# Nanobody swaps against a Streptomyces I36 peptidase inhibitor

The nanobody covered a surface made mostly of loops, rich in glycine and small polar side chains and dotted with aspartates, on a peptidase inhibitor family I36 protein from Streptomyces. All structures and binding outcomes described here came from computational prediction, not from measurement.

Target sequence: MALLPTPANAAASAWSCPVGDFCAYTGDNGAGSRCNWTGDDPDWTNGLIVCGWAAGTRVQSVFNNGTTGAPVSAYTATSYGGTKVFCLARGSQLNLSGVGTYLRSHTWDC

Starting nanobody: QVQLVESGGGLVQVGGSLRLSCVVSGSDFSIYFVGWYRQAPGKRREMVADISGSGIPYYAGSVKGRFTISRDNAKKTSYLQMNNVKPEDTGVYYCRLSRQRAYWGQGTQVTVSS

Here is the predicted structure of the unmutated complex.
Amino acid sequence: MALLPTPANAAASAWSCPVGDFCAYTGDNGAGSRCNWTGDDPDWTNGLIVCGWAAGTRVQSVFNNGTTGAPVSAYTATSYGGTKVFCLARGSQLNLSGVGTYLRSHTWDC
Amino acid sequence: QVQLVESGGGLVQVGGSLRLSCVVSGSDFSIYFVGWYRQAPGKRREMVADISGSGIPYYAGSVKGRFTISRDNAKKTSYLQMNNVKPEDTGVYYCRLSRQRAYWGQGTQVTVSS
Repeated sequence: MALLPTPANAAASAWSCPVGDFCAYTGDNGAGSRCNWTGDDPDWTNGLIVCGWAAGTRVQSVFNNGTTGAPVSAYTATSYGGTKVFCLARGSQLNLSGVGTYLRSHTWDC
Repeated sequence: QVQLVESGGGLVQVGGSLRLSCVVSGSDFSIYFVGWYRQAPGKRREMVADISGSGIPYYAGSVKGRFTISRDNAKKTSYLQMNNVKPEDTGVYYCRLSRQRAYWGQGTQVTVSS
């Protein structure tokens, strides 16, 4: 079996995110581990959807792959509390500054 | 078209109770988060409570233990039961329906007086 060209394809698909979803990643440029949501999540570490790395790992990049035109905002605390870190327009891919930040909630509104 | 109509707002005395209702039309209500937000003059709109389509509730810390959110998917209605109200609960309460975008009601005024 020859070596696959997977590294180049993986880099080209680094921002993998289901259509309609908001995605958060542990690496820059949509790399690393991913969590994704079709809807709001008032608590990334508990409740309906649990993002398994969110409690211990900073978010480095995010992608609004939504289809409705709505922006996404994300927060450092649960229940949309703490600091609003961004208001991310539909279609936007963003690397967070510095070493990234811990996020705990997001909503499809700003 | 999606419409959200809040009702039940009004004047309530400190320590009293009030129940808000939000009736939704024009959507498959059962797959959406429905929530209650409030805004006092000069402040940003803040989440009070949210409830998933399957009925998992979430509360802001300031209302936990005093307010209860519920939904009736058959009636496309969400309720916010407000107990032991405080002056800081005064504001316009908005119903919100959300899945990949948000829809908002017009709001209903709640005024807590002593």

Residues are numbered sequentially along each chain, without an antibody numbering scheme. In the starting model, CDR3 met target G20, T38, D40 and T68, with binder R96 forming a salt bridge to D40. CDR1 and CDR2 converged on target P42, CDR2 extended to target L48, and framework residues covered target S79 and Y80. Each variant was built on, and compared with, the best design up to that point, called the working design.

## Y58R+Y59R

Modeling suggested that, upon Y58R+Y59R in CDR2, the binder lost affinity for the target. Binder Y58 had rested against target P42, D43 and G47 and hydrogen-bonded to the L48 backbone, while Y59 only grazed target S79. The variant could not be placed reliably. Losing an aromatic face against proline may have mattered, but the swaps were not separated.

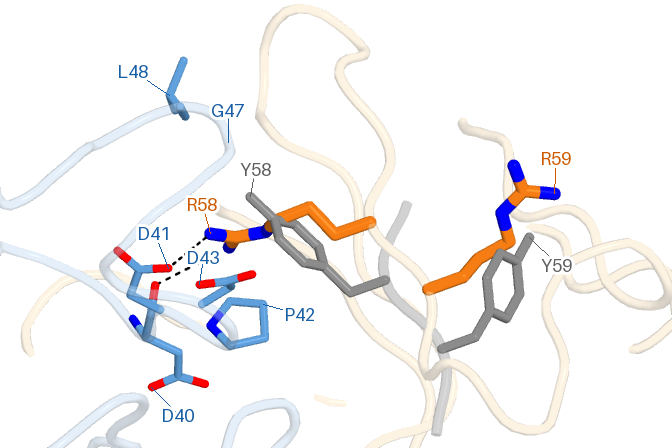
Y58R+Y59R near target P42, D43, G47 and L48, with old side chains in gray, new ones in orange and target residues in blue. In every panel, a dashed line is a polar contact in that particular model; the text follows the consensus of the predictions, so the two can differ.

## R101W

Once R101W was introduced in CDR3, the predicted interaction weakened. The arginine had lain against target T68, and the tryptophan variant had no dependable binding geometry. A rigid indole may suit this small polar residue less well than a flexible chain does.

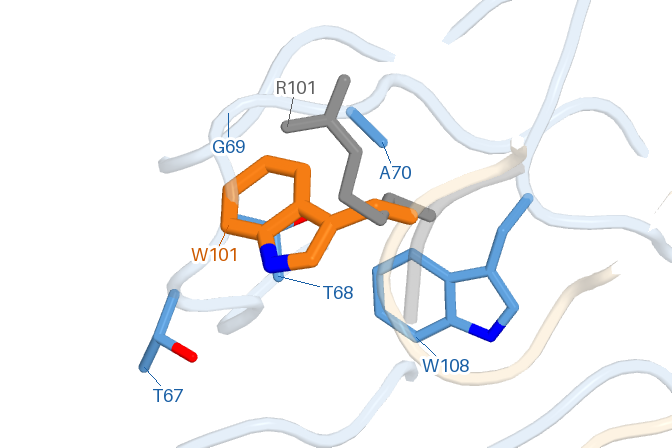
R101W, overlaid on the earlier design's pose, near target T67, T68, A70 and W108.

## R99L

Engineered into CDR3, R99L loosened predicted binding. Binder R99 had only brushed target T38, yet the leucine variant's placement was uncertain. So marginal a contact did not explain the loss.

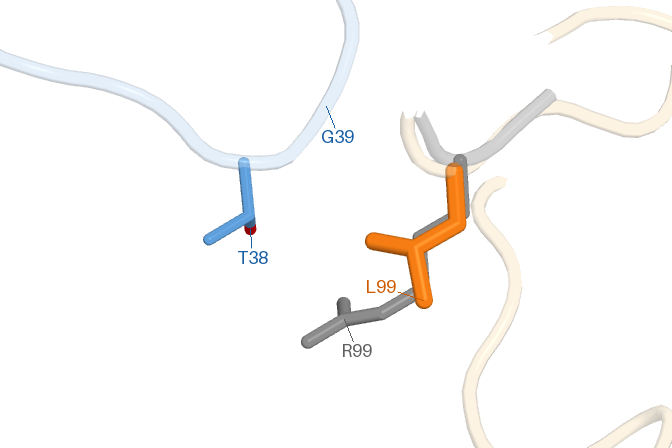
R99L beside target T38 and G39.

## S98N+R101Q

The predicted effect of S98N+R101Q in CDR3 was weaker binding. Binder S98 had hydrogen-bonded to target D40, and R101 had leaned on target T68. Both replacements can also donate hydrogen bonds, but no trustworthy complex emerged to show whether they did, or which swap was costly.

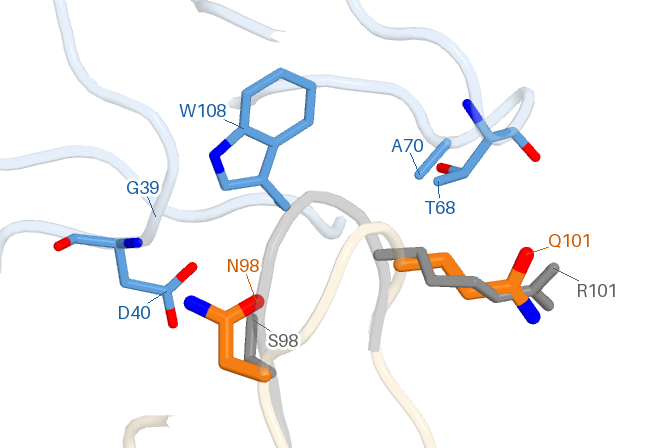
S98N+R101Q, overlaid on the earlier design's pose, near target G39, D40, T68 and W108.

## F33A+A102S

F33A+A102S was predicted to be detrimental to binding relative to the working design. F33 in CDR1 had contacted target P42, and A102 in CDR3 had sat against target D109. The pair removed a ring and added a hydroxyl, but the resulting model was too uncertain to assign the loss to either.

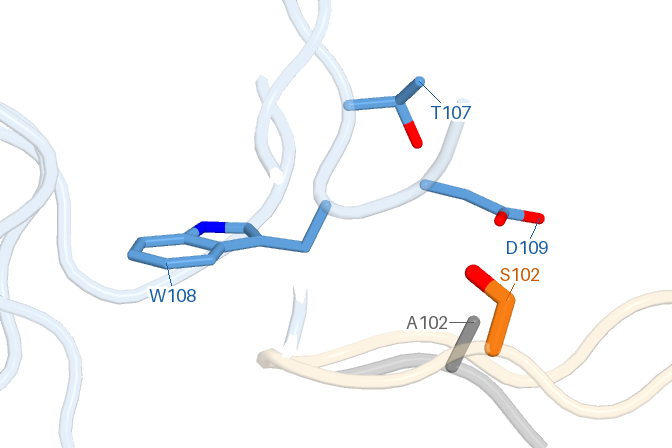
A102S near target T107, W108 and D109.

## Y58L+R99L

Modeling suggested that Y58L+R99L cost the binder affinity, and left its position unresolved. Leucine could supply neither the flat ring that Y58 had presented to target P42 nor a hydroxyl for hydrogen bonding. However, R99L, next to target T38, had already been unfavorable alone, so the contribution of Y58L remained unknown.

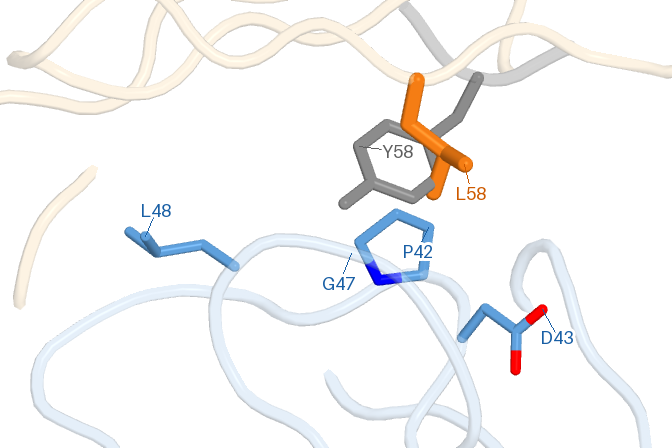
Y58L near target P42, D43, G47 and L48.

## Y59F

With Y59F in CDR2, the computed interaction weakened, and no reliable arrangement was found. The swap removed only a hydroxyl, from a residue at the fringe of target S79. The contacts offered no explanation, and the starting sequence remained the working design.

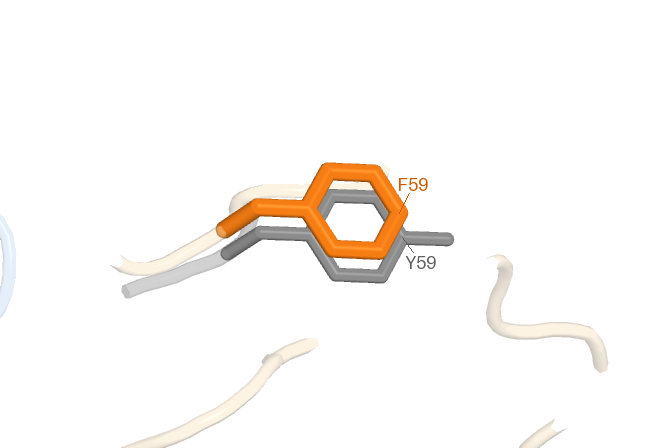
Y59F, with no target residue close enough to be drawn.

## S54N+Q100R

Introduced into the working design, S54N+Q100R tightened predicted binding. In CDR3, R100 kept the glutamine's contacts with target G20 and T38 and its hydrogen bonds to the G20 backbone and T68. It gave up a hydrogen bond to target T67 but gained a salt bridge to D21 and a backbone-to-backbone hydrogen bond with T38. Position 54 in CDR2 skimmed target L48 both before and after.

Elsewhere, binder S98 engaged target D40 more closely, binder D50 no longer crowded that like charge, and binder S52 reached target L48, while binder Y58 let go of target G47 and L48. A long cation reaching an acidic side chain was a plausible source of the gain, although the swaps were not tested apart. Both were carried forward.

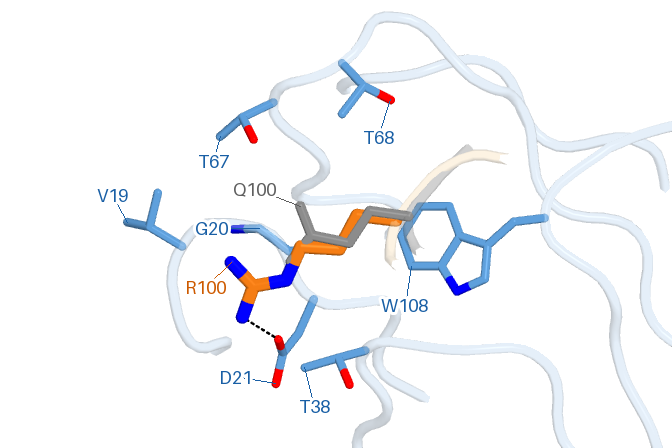
Q100R among target G20, D21, T38, T67 and T68.

## R100H

R100H was predicted to make binding much weaker, and the variant had no dependable placement. Histidine is shorter than arginine and mostly uncharged, so it probably could not reach along target G20 and T38 to pair with D21. This single swap marked binder position 100 as sensitive.

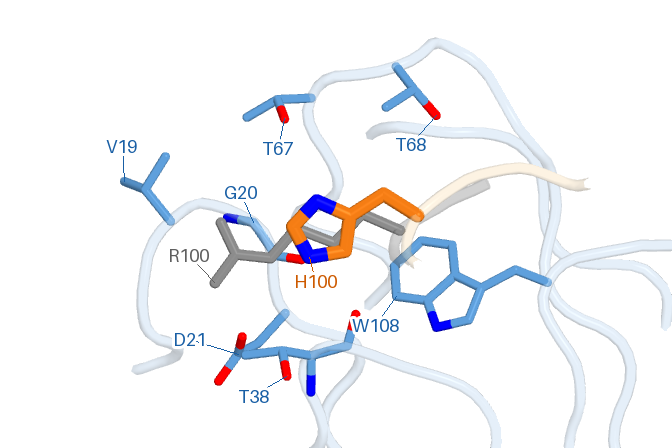
R100H among target G20, D21, T38 and T68.

## I56V+R100T

I56V+R100T was expected to be very detrimental to binding. Valine shortened a CDR2 side chain that had lain on target L48, and threonine removed the charge that had paired with target D21. The complex was poorly defined. The outcome fitted a preference for arginine at position 100, though I56V may have contributed.

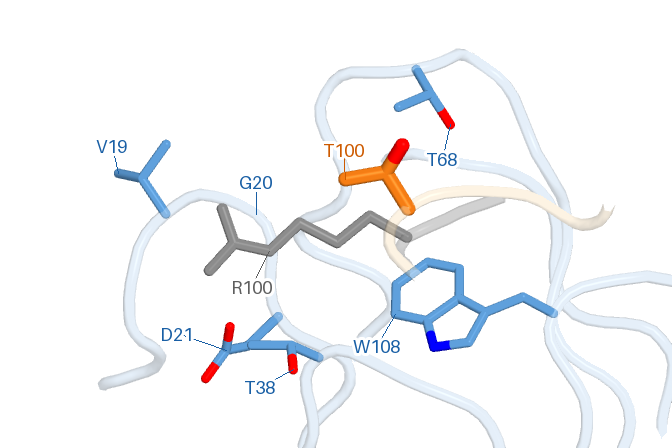
R100T, overlaid on the earlier design's pose, near target G20, D21, T38 and T68.

## F33N

Modeling suggested that, upon F33N in CDR1, the binder gained a great deal of affinity. In the working design, the phenylalanine by now only grazed target D40, and the asparagine lightly touched D40 and P42. Binder N54 replaced S52 against target L48, and framework Y37 lost contact with target Y80.

These small shifts did not account for so large a gain. An amide may suit the neighboring carboxylate better than a bulky nonpolar ring, offering polarity that the earlier alanine also lacked. F33N joined the working design.

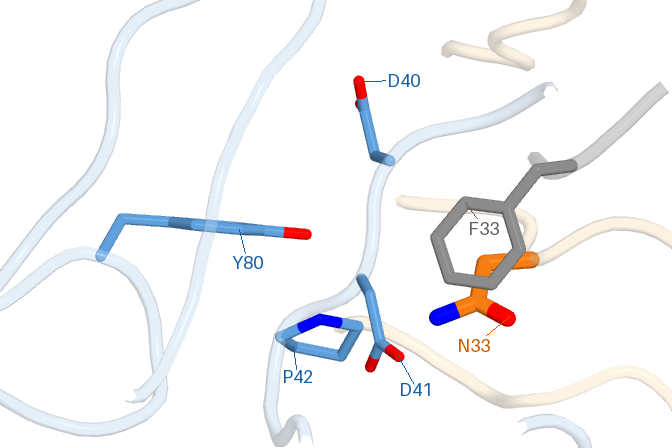
F33N near target D40, P42 and Y80.

## S30T+N54I

Once S30T+N54I was introduced, the predicted interaction weakened sharply. S30 in CDR1 had been at the margin of target L48, whereas binder N54 both rested on L48 and hydrogen-bonded to its backbone. An isoleucine side chain cannot form that bond, which may have outweighed any hydrophobic benefit. The variant's geometry was uncertain, and neither swap was isolated.

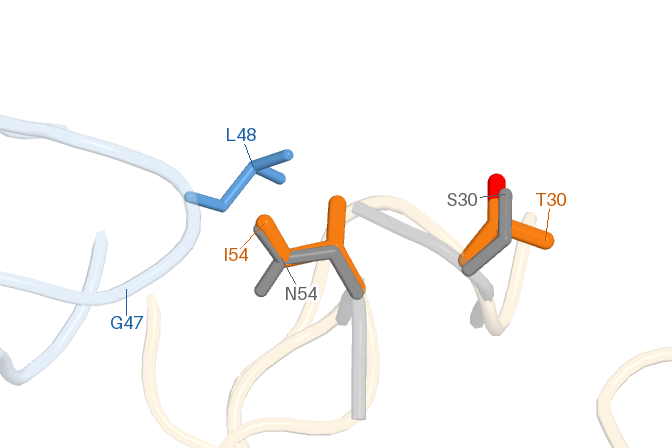
S30T+N54I, overlaid on the earlier design's pose, beside target G47 and L48.

## I31L+S98N

Engineered into the working design, I31L+S98N greatly loosened modeled binding. Position 31 in CDR1 stayed peripheral to target L48. Binder N98 retained a hydrogen bond to target D40 but exchanged the serine's contact with G39 for one with W108, while binder Y58 picked up target N46. Both variants containing S98N fared worse, hinting that a small side chain fits best beside G39, but each carried a second swap.

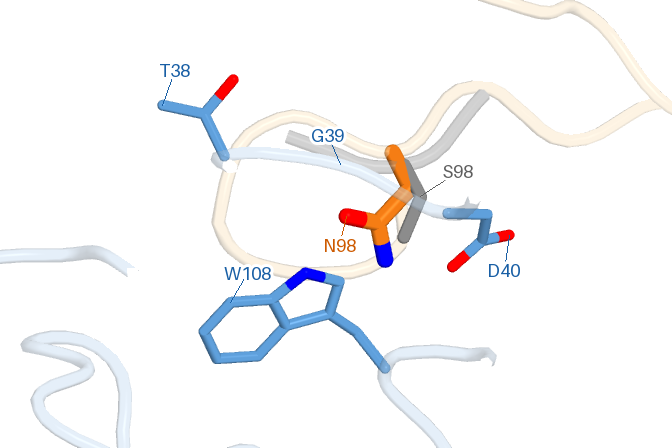
S98N near target G39, D40 and W108.

## I56Y+R101W

The predicted effect of I56Y+R101W was far weaker binding, without a reliable structure. Binder I56 had by then settled against target N46 and G47, and R101 still met target T68. Both swaps added aromatic bulk beside small residues. Because R101W had been unfavorable alone, the tyrosine's effect could not be judged.

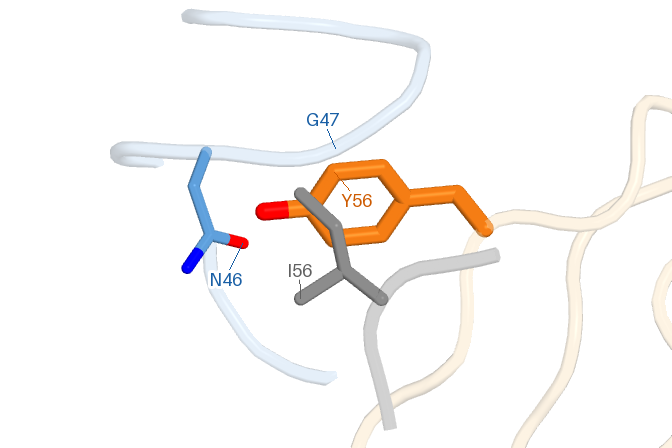
I56Y beside target N46 and G47.

## I56L

I56L was predicted to be detrimental to binding. Leucine kept the contact with target G47 but lost the one with N46. Since the two side chains are isomers, the difference probably reflected shape, with the branching of isoleucine fitting this loop better.

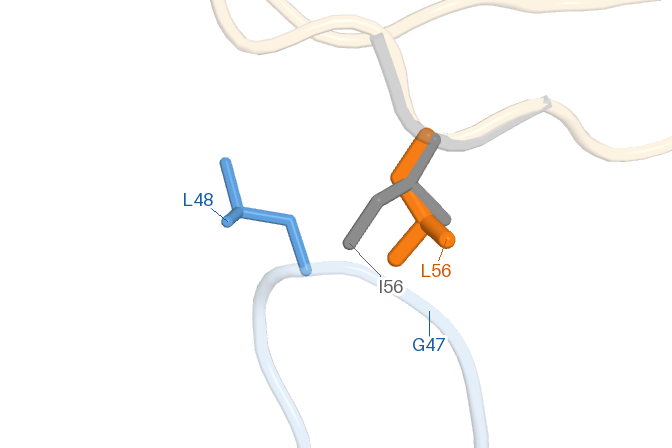
I56L near target G47 and L48, with the old binder overlaid on the new pose.

## D50H+R99Y

Modeling suggested that, upon D50H+R99Y, the binder gained substantial affinity. In CDR2, H50 lost the aspartate's hydrogen bond to target Y80, kept its contact with P42 and added one with D40. In CDR3, Y99 lay against target T38, which the arginine had only brushed. Binder S52 also returned to target L48.

Histidine plausibly helped by removing a negative charge from an acidic neighborhood, and tyrosine by offering T38 a flat face that arginine and leucine lack. Their shares could not be separated, and both were kept.

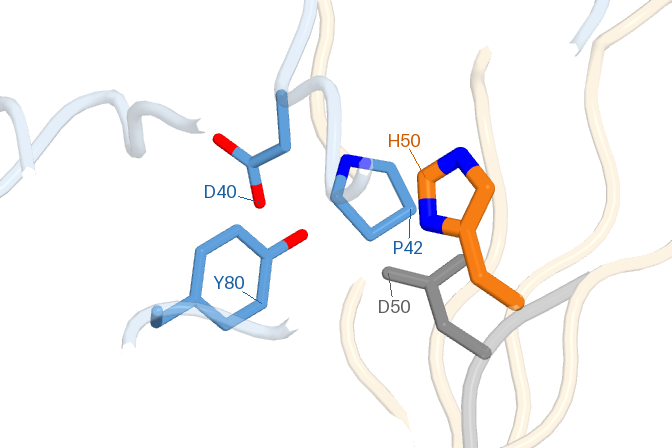
D50H near target D40, P42 and Y80.

## Y99K+R100N

With Y99K+R100N in CDR3, the predicted interaction weakened. Binder K99 only skimmed target T38 and G39. Binder N100 preserved the hydrogen bonds to target G20, T38 and T68, added another to the T38 backbone and touched W108, but lost the salt bridge to D21. Extra hydrogen bonding apparently did not make up for losing the charge pair and the tyrosine contact together.

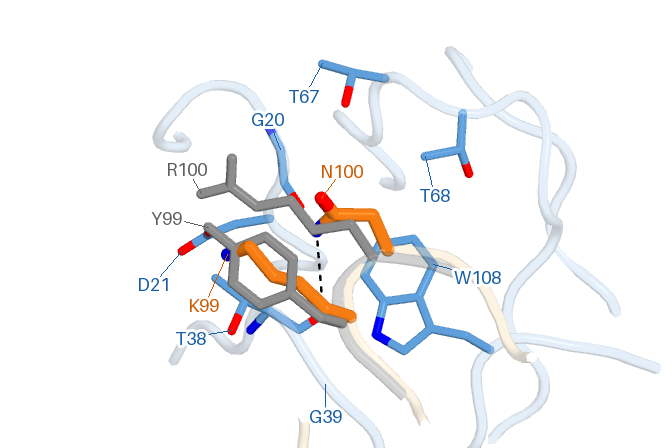
Y99K+R100N among target G20, D21, T38, G39 and T68.

## Final design

The best design carried F33N+D50H+S54N+R99Y+Q100R. It was predicted to bind far better than the starting nanobody, and its interface was modeled with confidence.

Final nanobody: QVQLVESGGGLVQVGGSLRLSCVVSGSDFSIYNVGWYRQAPGKRREMVAHISGNGIPYYAGSVKGRFTISRDNAKKTSYLQMNNVKPEDTGVYYCRLSYRRAYWGQGTQVTVSS

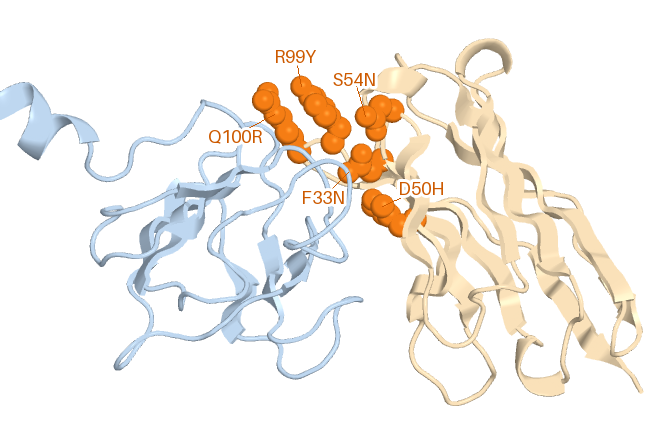
The final complex, with the target in pale blue, the binder in pale orange and side chains that differ from the start as orange spheres.

## What the predictions favored on this target

The predictions favored cationic and polar groups around the target's aspartates. Binder R100 paired with target D21 while hydrogen-bonding to G20, T38 and T68, and binder R96 bridged target D40 and D109. Target D40 was also surrounded by a small hydroxyl at binder position 98, a histidine at 50 and an amide at 33, which in the final model hydrogen-bonded to its backbone.

Around these polar anchors, the favored design placed tyrosines at 99, against target T38, and at 58, against target P42 and D43 with a hydrogen bond to S79. Binder I56 and S52 covered the target G47–L48 loop, R101 lay on target T68, and framework M47 covered target S79 and Y80.

Single swaps argued against histidine at 100, tryptophan at 101, leucine at 56 or 99, and phenylalanine at 33 or 59. Paired swaps suggested, less firmly, avoiding an acid at 50, a larger side chain at 98, a nonpolar one at 54, short residues at 100 and loss of the ring at 58.